Designing a nanobody against a Caballeronia histidine kinase

How can a small protein grip a surface that is both charged and greasy? This site on a histidine kinase from Caballeronia mixes acidic and basic side chains with hydrophobic patches and exposed backbone. A binder must cover the patches while replacing the hydrogen bonds that polar groups otherwise make with water. All structures and outcomes here are computed predictions, plausible but not confirmed by measurement.

Target: MLLANADKALGESLSSLFALKGFSTDFALDVTSVRTIVRSWKPQVTFLDTRIGGCGNYALVRELRVLNGDRSGVIIAMSSFLPEEPVHLLKEAGYDGHCRRPCAVWQMTDLLEEFFAPGPGSAR

Starting nanobody: QVQLVESGGGSVQAGGSLRLSCAASGSSVSDLYMGWYRQAPGKQRELVAAIINDRNIRYADFVKGRFTISRDNAKNTVYLQMNSLKPEDTAVYYCKALILFLDGDGDDYNYWGQGTQVTVSS

Structure prediction before any mutation:
């Protein structure tokens, strides 16, 4: 998984939490790093702060969807606390979901464990 | 509130096929994680297949290419095409949804259907 957030301390803390749960994690502070990591590492899921490049990162998400096609993975917006980016614009850009800040860690964990965790494929 | 209604279950002989449907209401299936789960008597519920978008599909190892998950956004429905059915596939099959676009804090985001019985006779 890739976590993209301009808040370095939050990103490091969340990355450490998910690494303890057995996920391969990487962290990005800016749009350039997101682009590089997605092209090379091709994360299965990216949690992308809508403010990392400003204005919801719509151009970046459209780019990732075109460049990687079916391999672009799942992209979840991490929206700012009010005012938030409009959900219809996030969908149009190609986001697969969004987590309103403060994002509940258990919502992120449920998605990761339900869909991406290795194992028997149980409901956990 | 999301509601899920499964259909398409029934009895079939081994080697046969069934198609399960999960009709969603209250949210677009394009905004949902959708998964098929099954539970045989005395066993834990287990994942069969899941879809987030047309590009992110997961199958349990026991599926081995026999089942295909798909969705139809126009009908707001997710399907499980089950081919080459075995007696071991006999179970109640459940549809699960997880809301990917949450609008508020504290809202429920996990939803289950009531299940549909699949019986495979030898």
């Amino acid at each position: 998984m890739l976590l993209a957030n301009a808040d370095k301390a939050l990103g490091e803390s969340l990355s450490s939490l998910f690494a303890l749960k057995g996920f391969s994690t990487d962290f990005a502070l800016d749009v350039t790093s997101v682009r590089t990591i997605v092209r090379s590492w091709k994360p299965q899921v990216t949690f992308l702060d809508t403010r990392i490049g400003g204005c919801g990162n719509y151009a970046l998400v459209r780019e990732l969807r075109v460049l990687n096609g079916d391999r672009s993975g799942v992209i979840i917006a991490m929206s700012s606390f009010l005012p938030e980016e409009p959900v219809h614009l996030l969908k149009e850009a190609g986001y697969d979901g969004h987590c309103r800040r403060p994002c509940a860690v258990w919502q992120m964990t449920d998605l990761l464990e339900e869909f991406f965790a290795p194992g028997p494929g149980s409901a956990r | 509130q999301v509601q899920l209604v499964e259909s398409g279950g029934g009895s079939v002989q081994a080697g046969g096929s069934l198609r399960l449907s999960c009709a969603a209401s209250g949210s677009s299936v394009s905004d949902l994680y959708m998964g098929w789960y099954r539970q045989a008597p005395g066993k834990q519920r287990e994942l069969v297949a899941a879809i987030i978008n047309d590009r992110n599909i997961r199958y349990a190892d026991f599926v081995k290419g026999r089942f295909t998950i798909s969705r139809d956004n126009a009908k707001n429905t997710v399907y499980l095409q089950m081919n080459s059915l075995k007696p071991e596939d006999t179970a109640v099959y459940y549809c699960k949804a997880l809301i990917l676009f949450l609008d508020g804090d504290g809202d429920d985001y996990n939803y289950w259907g009531q299940g549909t019985q699949v019986t495979v006779s030898s």

Residues are numbered sequentially along each chain, without an antibody numbering scheme. Every swap is in the binder, and each design is compared with the parent sequence, the best so far.

Problem. Is F101L/D103I a predicted upgrade over the starting sequence?

Solution. No, it is a large downgrade. In the parent sequence, CDR3's Phe101 lies against target Val87, Lys91 and Asp96 through His98, while binder Asp103 grazes target Arg100. The variant cannot be placed reliably on the target, so its contacts are unknown and neither swap can be singled out.

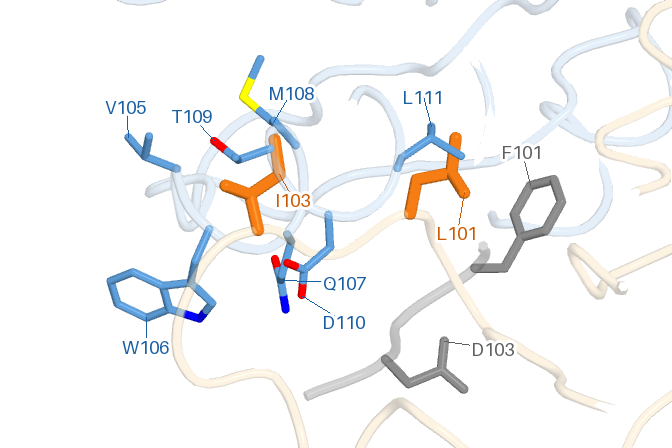
F101L/D103I laid onto the parent sequence's pose near target Val105 through Leu111, with old side chains gray, new ones orange and target residues blue. Dashes in these pictures mark polar contacts in a single prediction; only those that persist from model to model count as bonds in the text.

Problem. Is D103L predicted to strengthen or weaken binding?

Solution. Neither; predicted binding stays about the same. Leucine only brushes target His98 and Arg100, and the aspartate's charge was apparently contributing little.

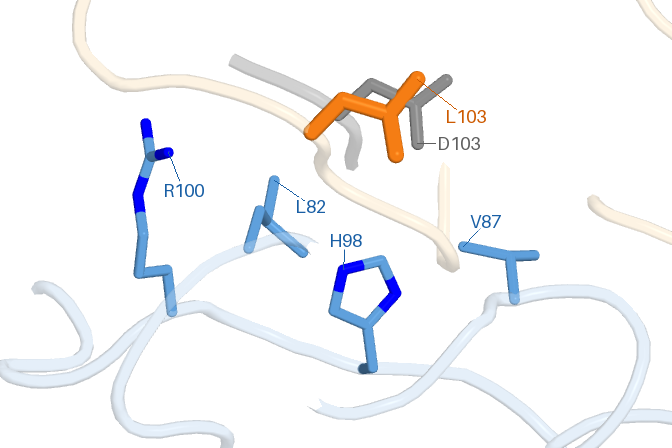
D103L with target Leu82, Val87, His98 and Arg100.

Problem. What is the net effect of D31S/I51L on modelled binding?

Solution. Essentially none. In CDR1, Ser31 replaces the aspartate's salt bridge to target Lys91 with a hydrogen bond, which may be an adequate substitute. In CDR2, Leu51 skims target Phe115 just as isoleucine did.

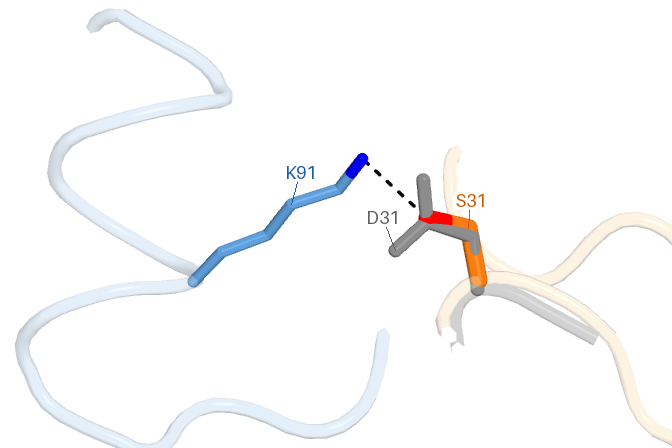
D31S with target Lys91.

Problem. Is Y33K a predicted gain-of-affinity swap?

Solution. Yes, predicted affinity improves. CDR1's Tyr33 rested against target Glu114 and Phe115. Lysine keeps the Phe115 contact, forms a salt bridge with Glu114, and hydrogen bonds to the backbone of target Asp110, Leu111 and Glu113. These carbonyls near a helix end probably make a good nest for a positive charge. The pose also shifts, bringing binder Leu47 and Arg58 against target Glu114, and binder Leu98 against target Asp110. Y33K joins the parent sequence.

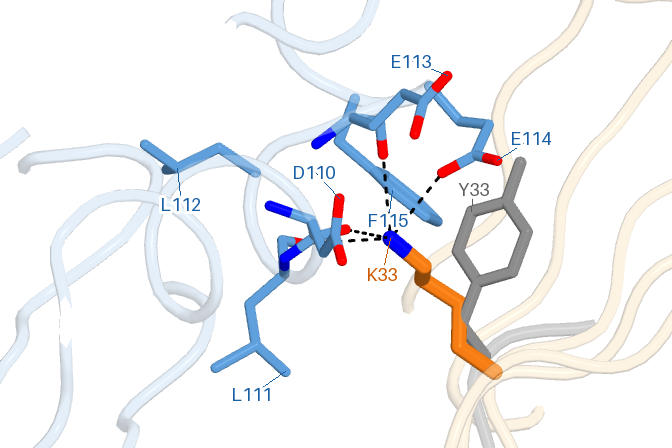
Y33K with target Asp110 through Phe115.

Problem. Up, down or flat: predicted binding after Y109F?

Solution. Flat. Without its hydroxyl, this CDR3 residue loses a hydrogen bond to target Asp110, but the ring stays on target Trp106 and now meets Gln107. Binder Arg58 also leaves target Glu114. Neither lost contact seems essential.

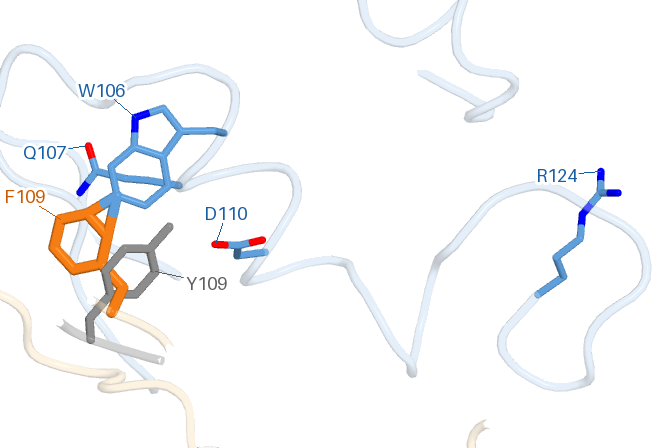
Y109F with target Trp106, Gln107, Asp110 and Arg124.

Problem. A quick check on F101L alone: predicted gain, loss or wash?

Solution. Loss. Leucine still reaches target Val87, Lys91, Asp96 and Gly97, but gives up the ring's contacts with Tyr95 and His98. The smaller side chain probably underfills this patch, and new contacts from binder Asn56 and Leu102 do not compensate.

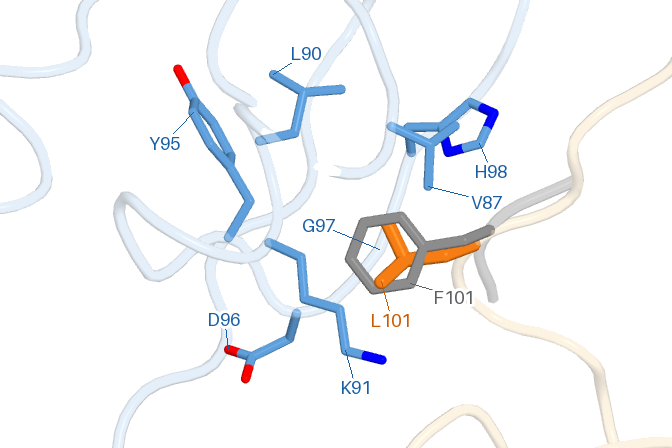
F101L with target Val87, Leu90, Lys91 and Tyr95 through His98.

Problem. Is L102P a predicted upgrade over the parent sequence?

Solution. Yes, it is an upgrade. The contacts do not explain why: proline touches target Arg100 as leucine did, and binder Tyr109 actually loses its hold on target Trp106 and Asp110. Proline restricts backbone rotation, so it may brace CDR3 in a useful shape. L102P is carried forward with Y33K.

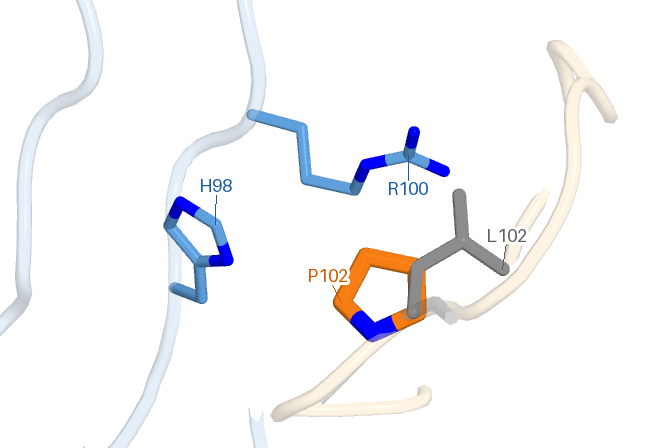
L102P with target His98 and Arg100.

Problem. Is R55G/R58P predicted to strengthen or weaken binding?

Solution. It is predicted to weaken it greatly. In CDR2, Arg55 lay against target Asp70, while Arg58 covered target Phe115 and hydrogen bonded to its backbone. Neither replacement keeps a lasting contact. Binder Lys33 and Ala50 also slip off Phe115, though Lys33 settles against target Glu114. Uncovering Phe115 is a plausible cause, but glycine and proline could also distort the binder's backbone.

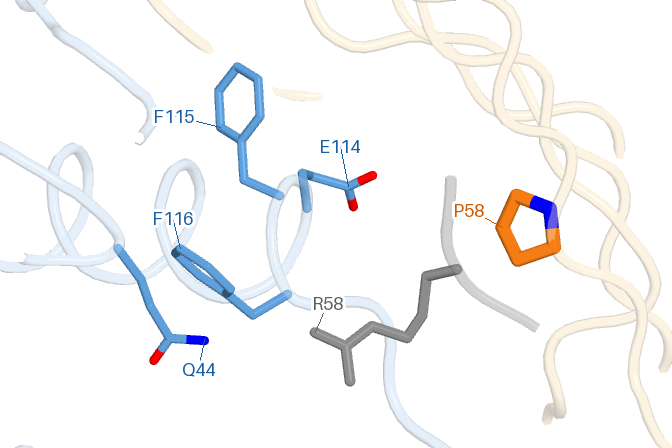
R58P with target Gln44, Glu114, Phe115 and Phe116.

Problem. What does D105Y do to modelled binding overall?

Solution. It has no net effect. CDR3's Asp105 only grazed target Arg100, whereas tyrosine lies along target Arg100 and Arg101 and hydrogen bonds to Glu84. Backbone hydrogen bonds appear elsewhere too, but binder Phe101 loses target Tyr95. The gains and losses may simply cancel.

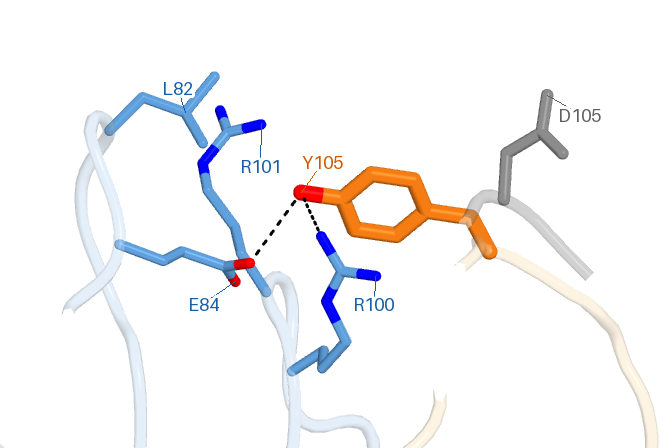
D105Y with target Leu82, Glu84, Arg100 and Arg101.

Problem. Is I57L expected to raise affinity?

Solution. No, predicted affinity is about unchanged. CDR2's Ile57 hardly reaches target Phe115 and leucine makes no persistent contact, so little seems to be at stake.

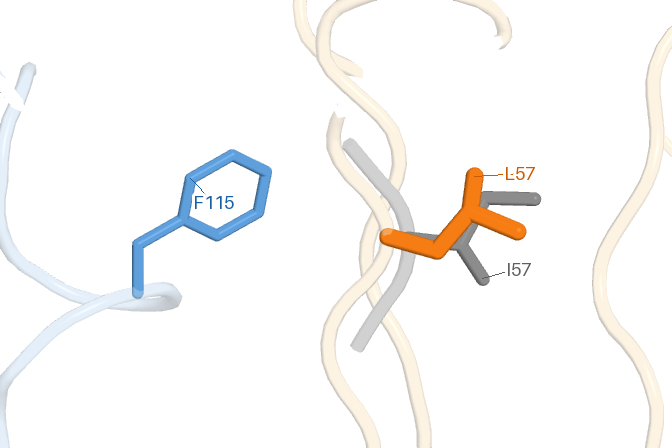
I57L with target Phe115.

Problem. Does predicted binding go up, go down or stay flat after F101W/D107N?

Solution. Up. Tryptophan keeps all the phenylalanine's contacts, reaches target Leu90, and hydrogen bonds to the backbone of target Asp96. In CDR3, Asn107 brushes target Trp106, where aspartate had no stable partner. The loop also trades contacts: Pro102 moves from target Arg100 to His98, Gly104 loses a backbone hydrogen bond to that arginine, and Tyr109 regains target Trp106. Fuller coverage by the larger ring is a reasonable explanation, although neither swap is tested alone. Both enter the parent sequence.

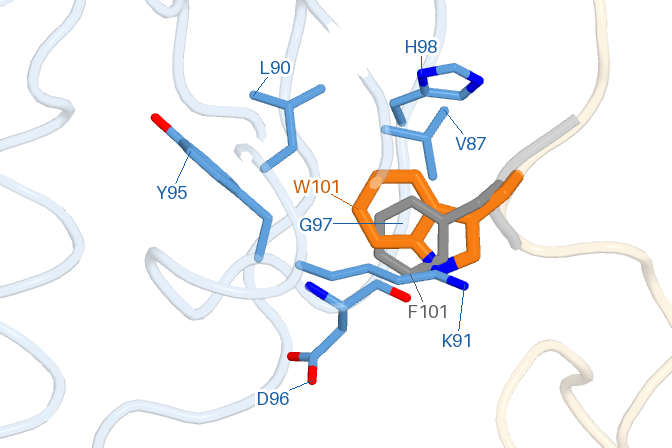
F101W with target Val87, Leu90, Lys91 and Tyr95 through His98.

Problem. Is K96N/L100I a predicted gain, loss or wash?

Solution. A large loss. Binder Lys96, in CDR3, formed salt bridges with target Glu113 and Glu114, and the shorter, neutral asparagine holds neither. Binder Ile100 preserves leucine's backbone hydrogen bond with target His98. Elsewhere, binder Asn110 releases target Asp110, while binder Gly104 regains target Arg100. The missing charge is the likelier cause, but the swaps are not separated.

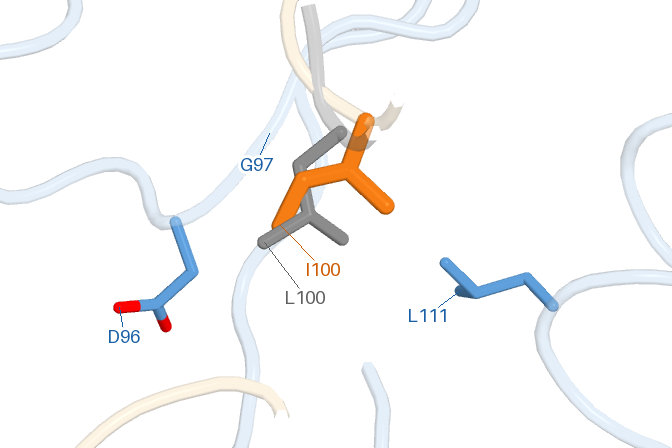
L100I with target Asp96, Gly97 and Leu111.

Problem. Is Y109F a predicted upgrade on the current parent sequence?

Solution. No, it is a sideways move. Either ring rests on target Trp106, and the hydroxyl again appears dispensable.

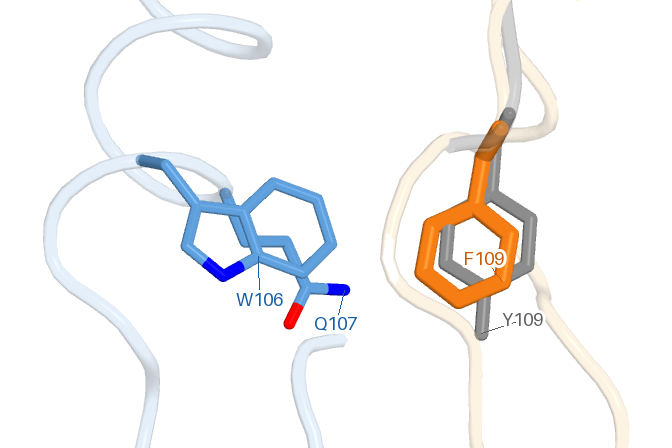
Y109F with target Trp106 and Gln107.

Problem. Should D103F strengthen or weaken modelled binding?

Solution. It is predicted to weaken it. Where aspartate grazed target Arg100, phenylalanine contacts target Ile76, His98, Cys99, Gln107 and Leu111, and its backbone pairs with His98 and Arg100. However, binder Pro102 loses its hydrogen bond to target His98 and moves against Arg100. Seating the bulky ring may pull the loop out of a better arrangement, a cost that the neutral result for leucine does not show.

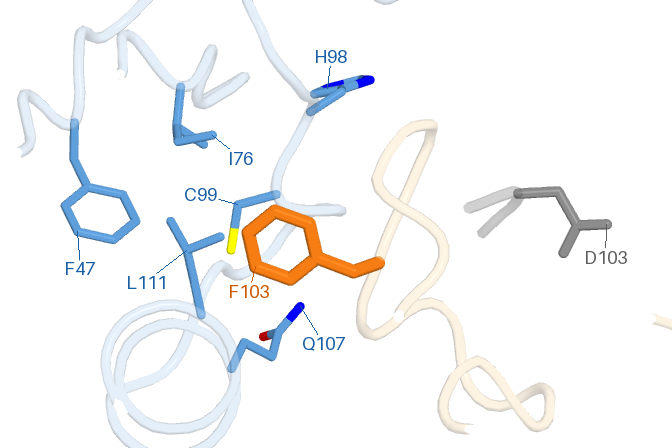
D103F, with the old binder laid onto the new pose, near target Phe47, Ile76, His98, Cys99, Gln107 and Leu111.

Problem. What is the net effect of L98E on predicted binding?

Solution. A large net loss. Binder Leu98, in CDR3, sat against target Asp110 and Leu111, and the variant has no dependable pose. Glutamate would put a negative charge beside a hydrophobic residue and near target Asp110, Glu113 and Glu114, so repulsion and the cost of shedding water are likely explanations.

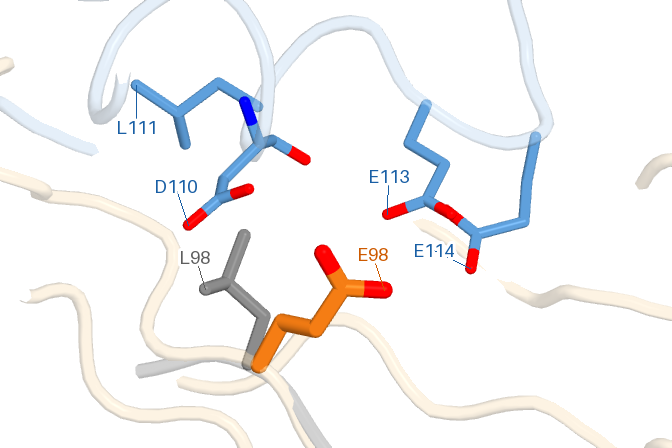
L98E laid onto the parent sequence's pose near target Asp110, Leu111, Glu113 and Glu114.

Problem. Does K33L/R58Y bring a predicted gain in affinity?

Solution. No, it sharply reduces predicted affinity. Binder Leu33 keeps target Phe115 but loses lysine's salt bridge and backbone hydrogen bonds. Binder Tyr58 retains target Phe115 and adds Phe116. Binder Ala50, Lys96 and Leu98 also lose contacts with target Glu114, Glu113 and Asp110, respectively. The earlier gain from Y33K suggests that removing the lysine matters, though R58Y may contribute.

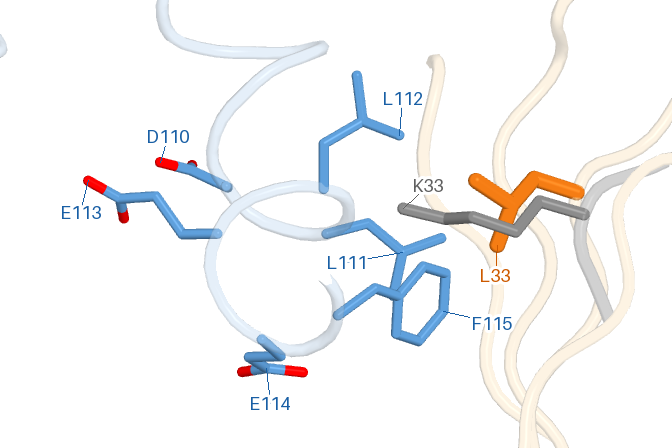
K33L with target Asp110 through Phe115.

Problem. Up, down or flat: modelled binding after P102L?

Solution. Down. Leucine keeps the backbone hydrogen bond to target His98 but lies against Cys99 instead of the histidine. This reversal agrees with the earlier preference for proline, possibly because leucine leaves the loop freer.

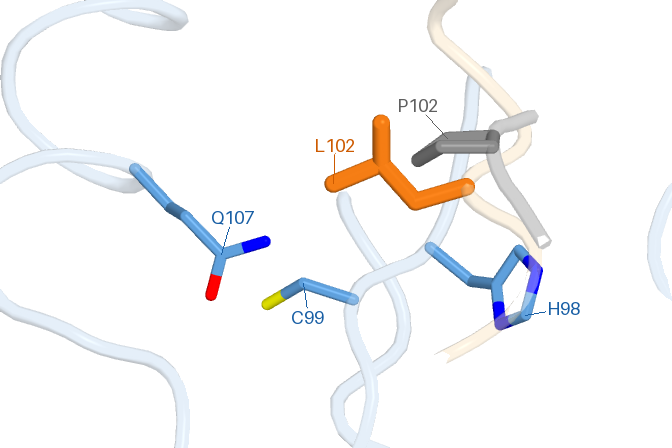
P102L with target His98, Cys99 and Gln107.

Problem. Gain, loss or wash: what is predicted for P102G?

Solution. Loss. Glycine also keeps the hydrogen bond but has no side chain to lay against target His98, and a new salt bridge from binder Asp103 to target Arg100 does not make up the difference. Both a larger and a smaller residue fall short of proline, which suggests that its rigid ring matters.

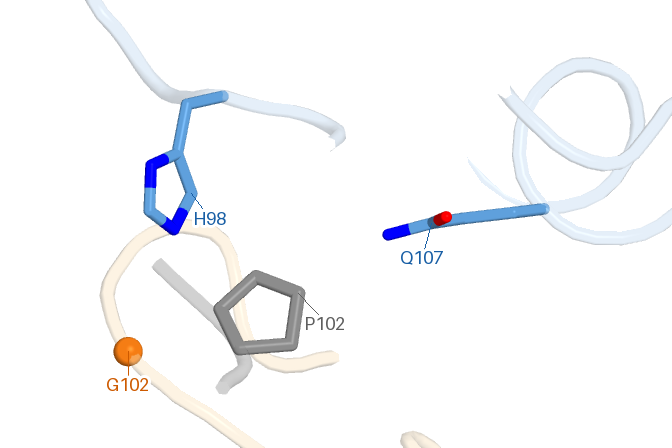
P102G with target His98 and Gln107.

The best design carries Y33K/F101W/L102P/D107N. It has a confidently modelled interface and is predicted to bind far better than the starting nanobody.

Final nanobody: QVQLVESGGGSVQAGGSLRLSCAASGSSVSDLKMGWYRQAPGKQRELVAAIINDRNIRYADFVKGRFTISRDNAKNTVYLQMNSLKPEDTAVYYCKALILWPDGDGNDYNYWGQGTQVTVSS

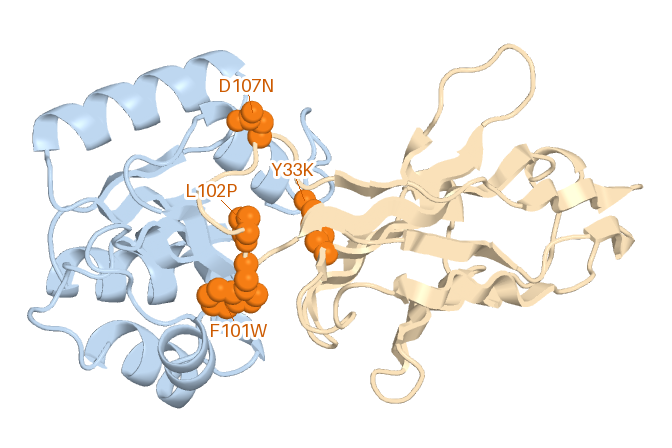
The whole final complex, with the target pale blue, the binder pale orange and side chains that differ from the start as orange spheres.

What does this target want from a binder? Along its acidic stretch from Asp110 to Glu114, the predictions favor lysines at binder positions 33 and 96, with hydrophobic Leu98 against target Leu111. At binder position 101 they favor a large aromatic to span the patch around target Val87, Leu90 and Tyr95, followed by proline at 102, with binder Leu100 and Pro102 hydrogen bonding through their backbones to target His98. They also favor keeping target Phe115 covered by binder Lys33, Ala50, Ile52 and Arg58.

Binder positions 31, 51, 57, 105 and 109 tolerate the swaps tried, without predicted benefit. The predictions argue against an acid at binder position 98, a smaller side chain at 101, leucine or glycine at 102, and phenylalanine at 103. They also disfavor removing either lysine or the CDR2 arginines, though that evidence comes from paired swaps. Added contacts alone are a poor guide, since they can displace the ones already in place.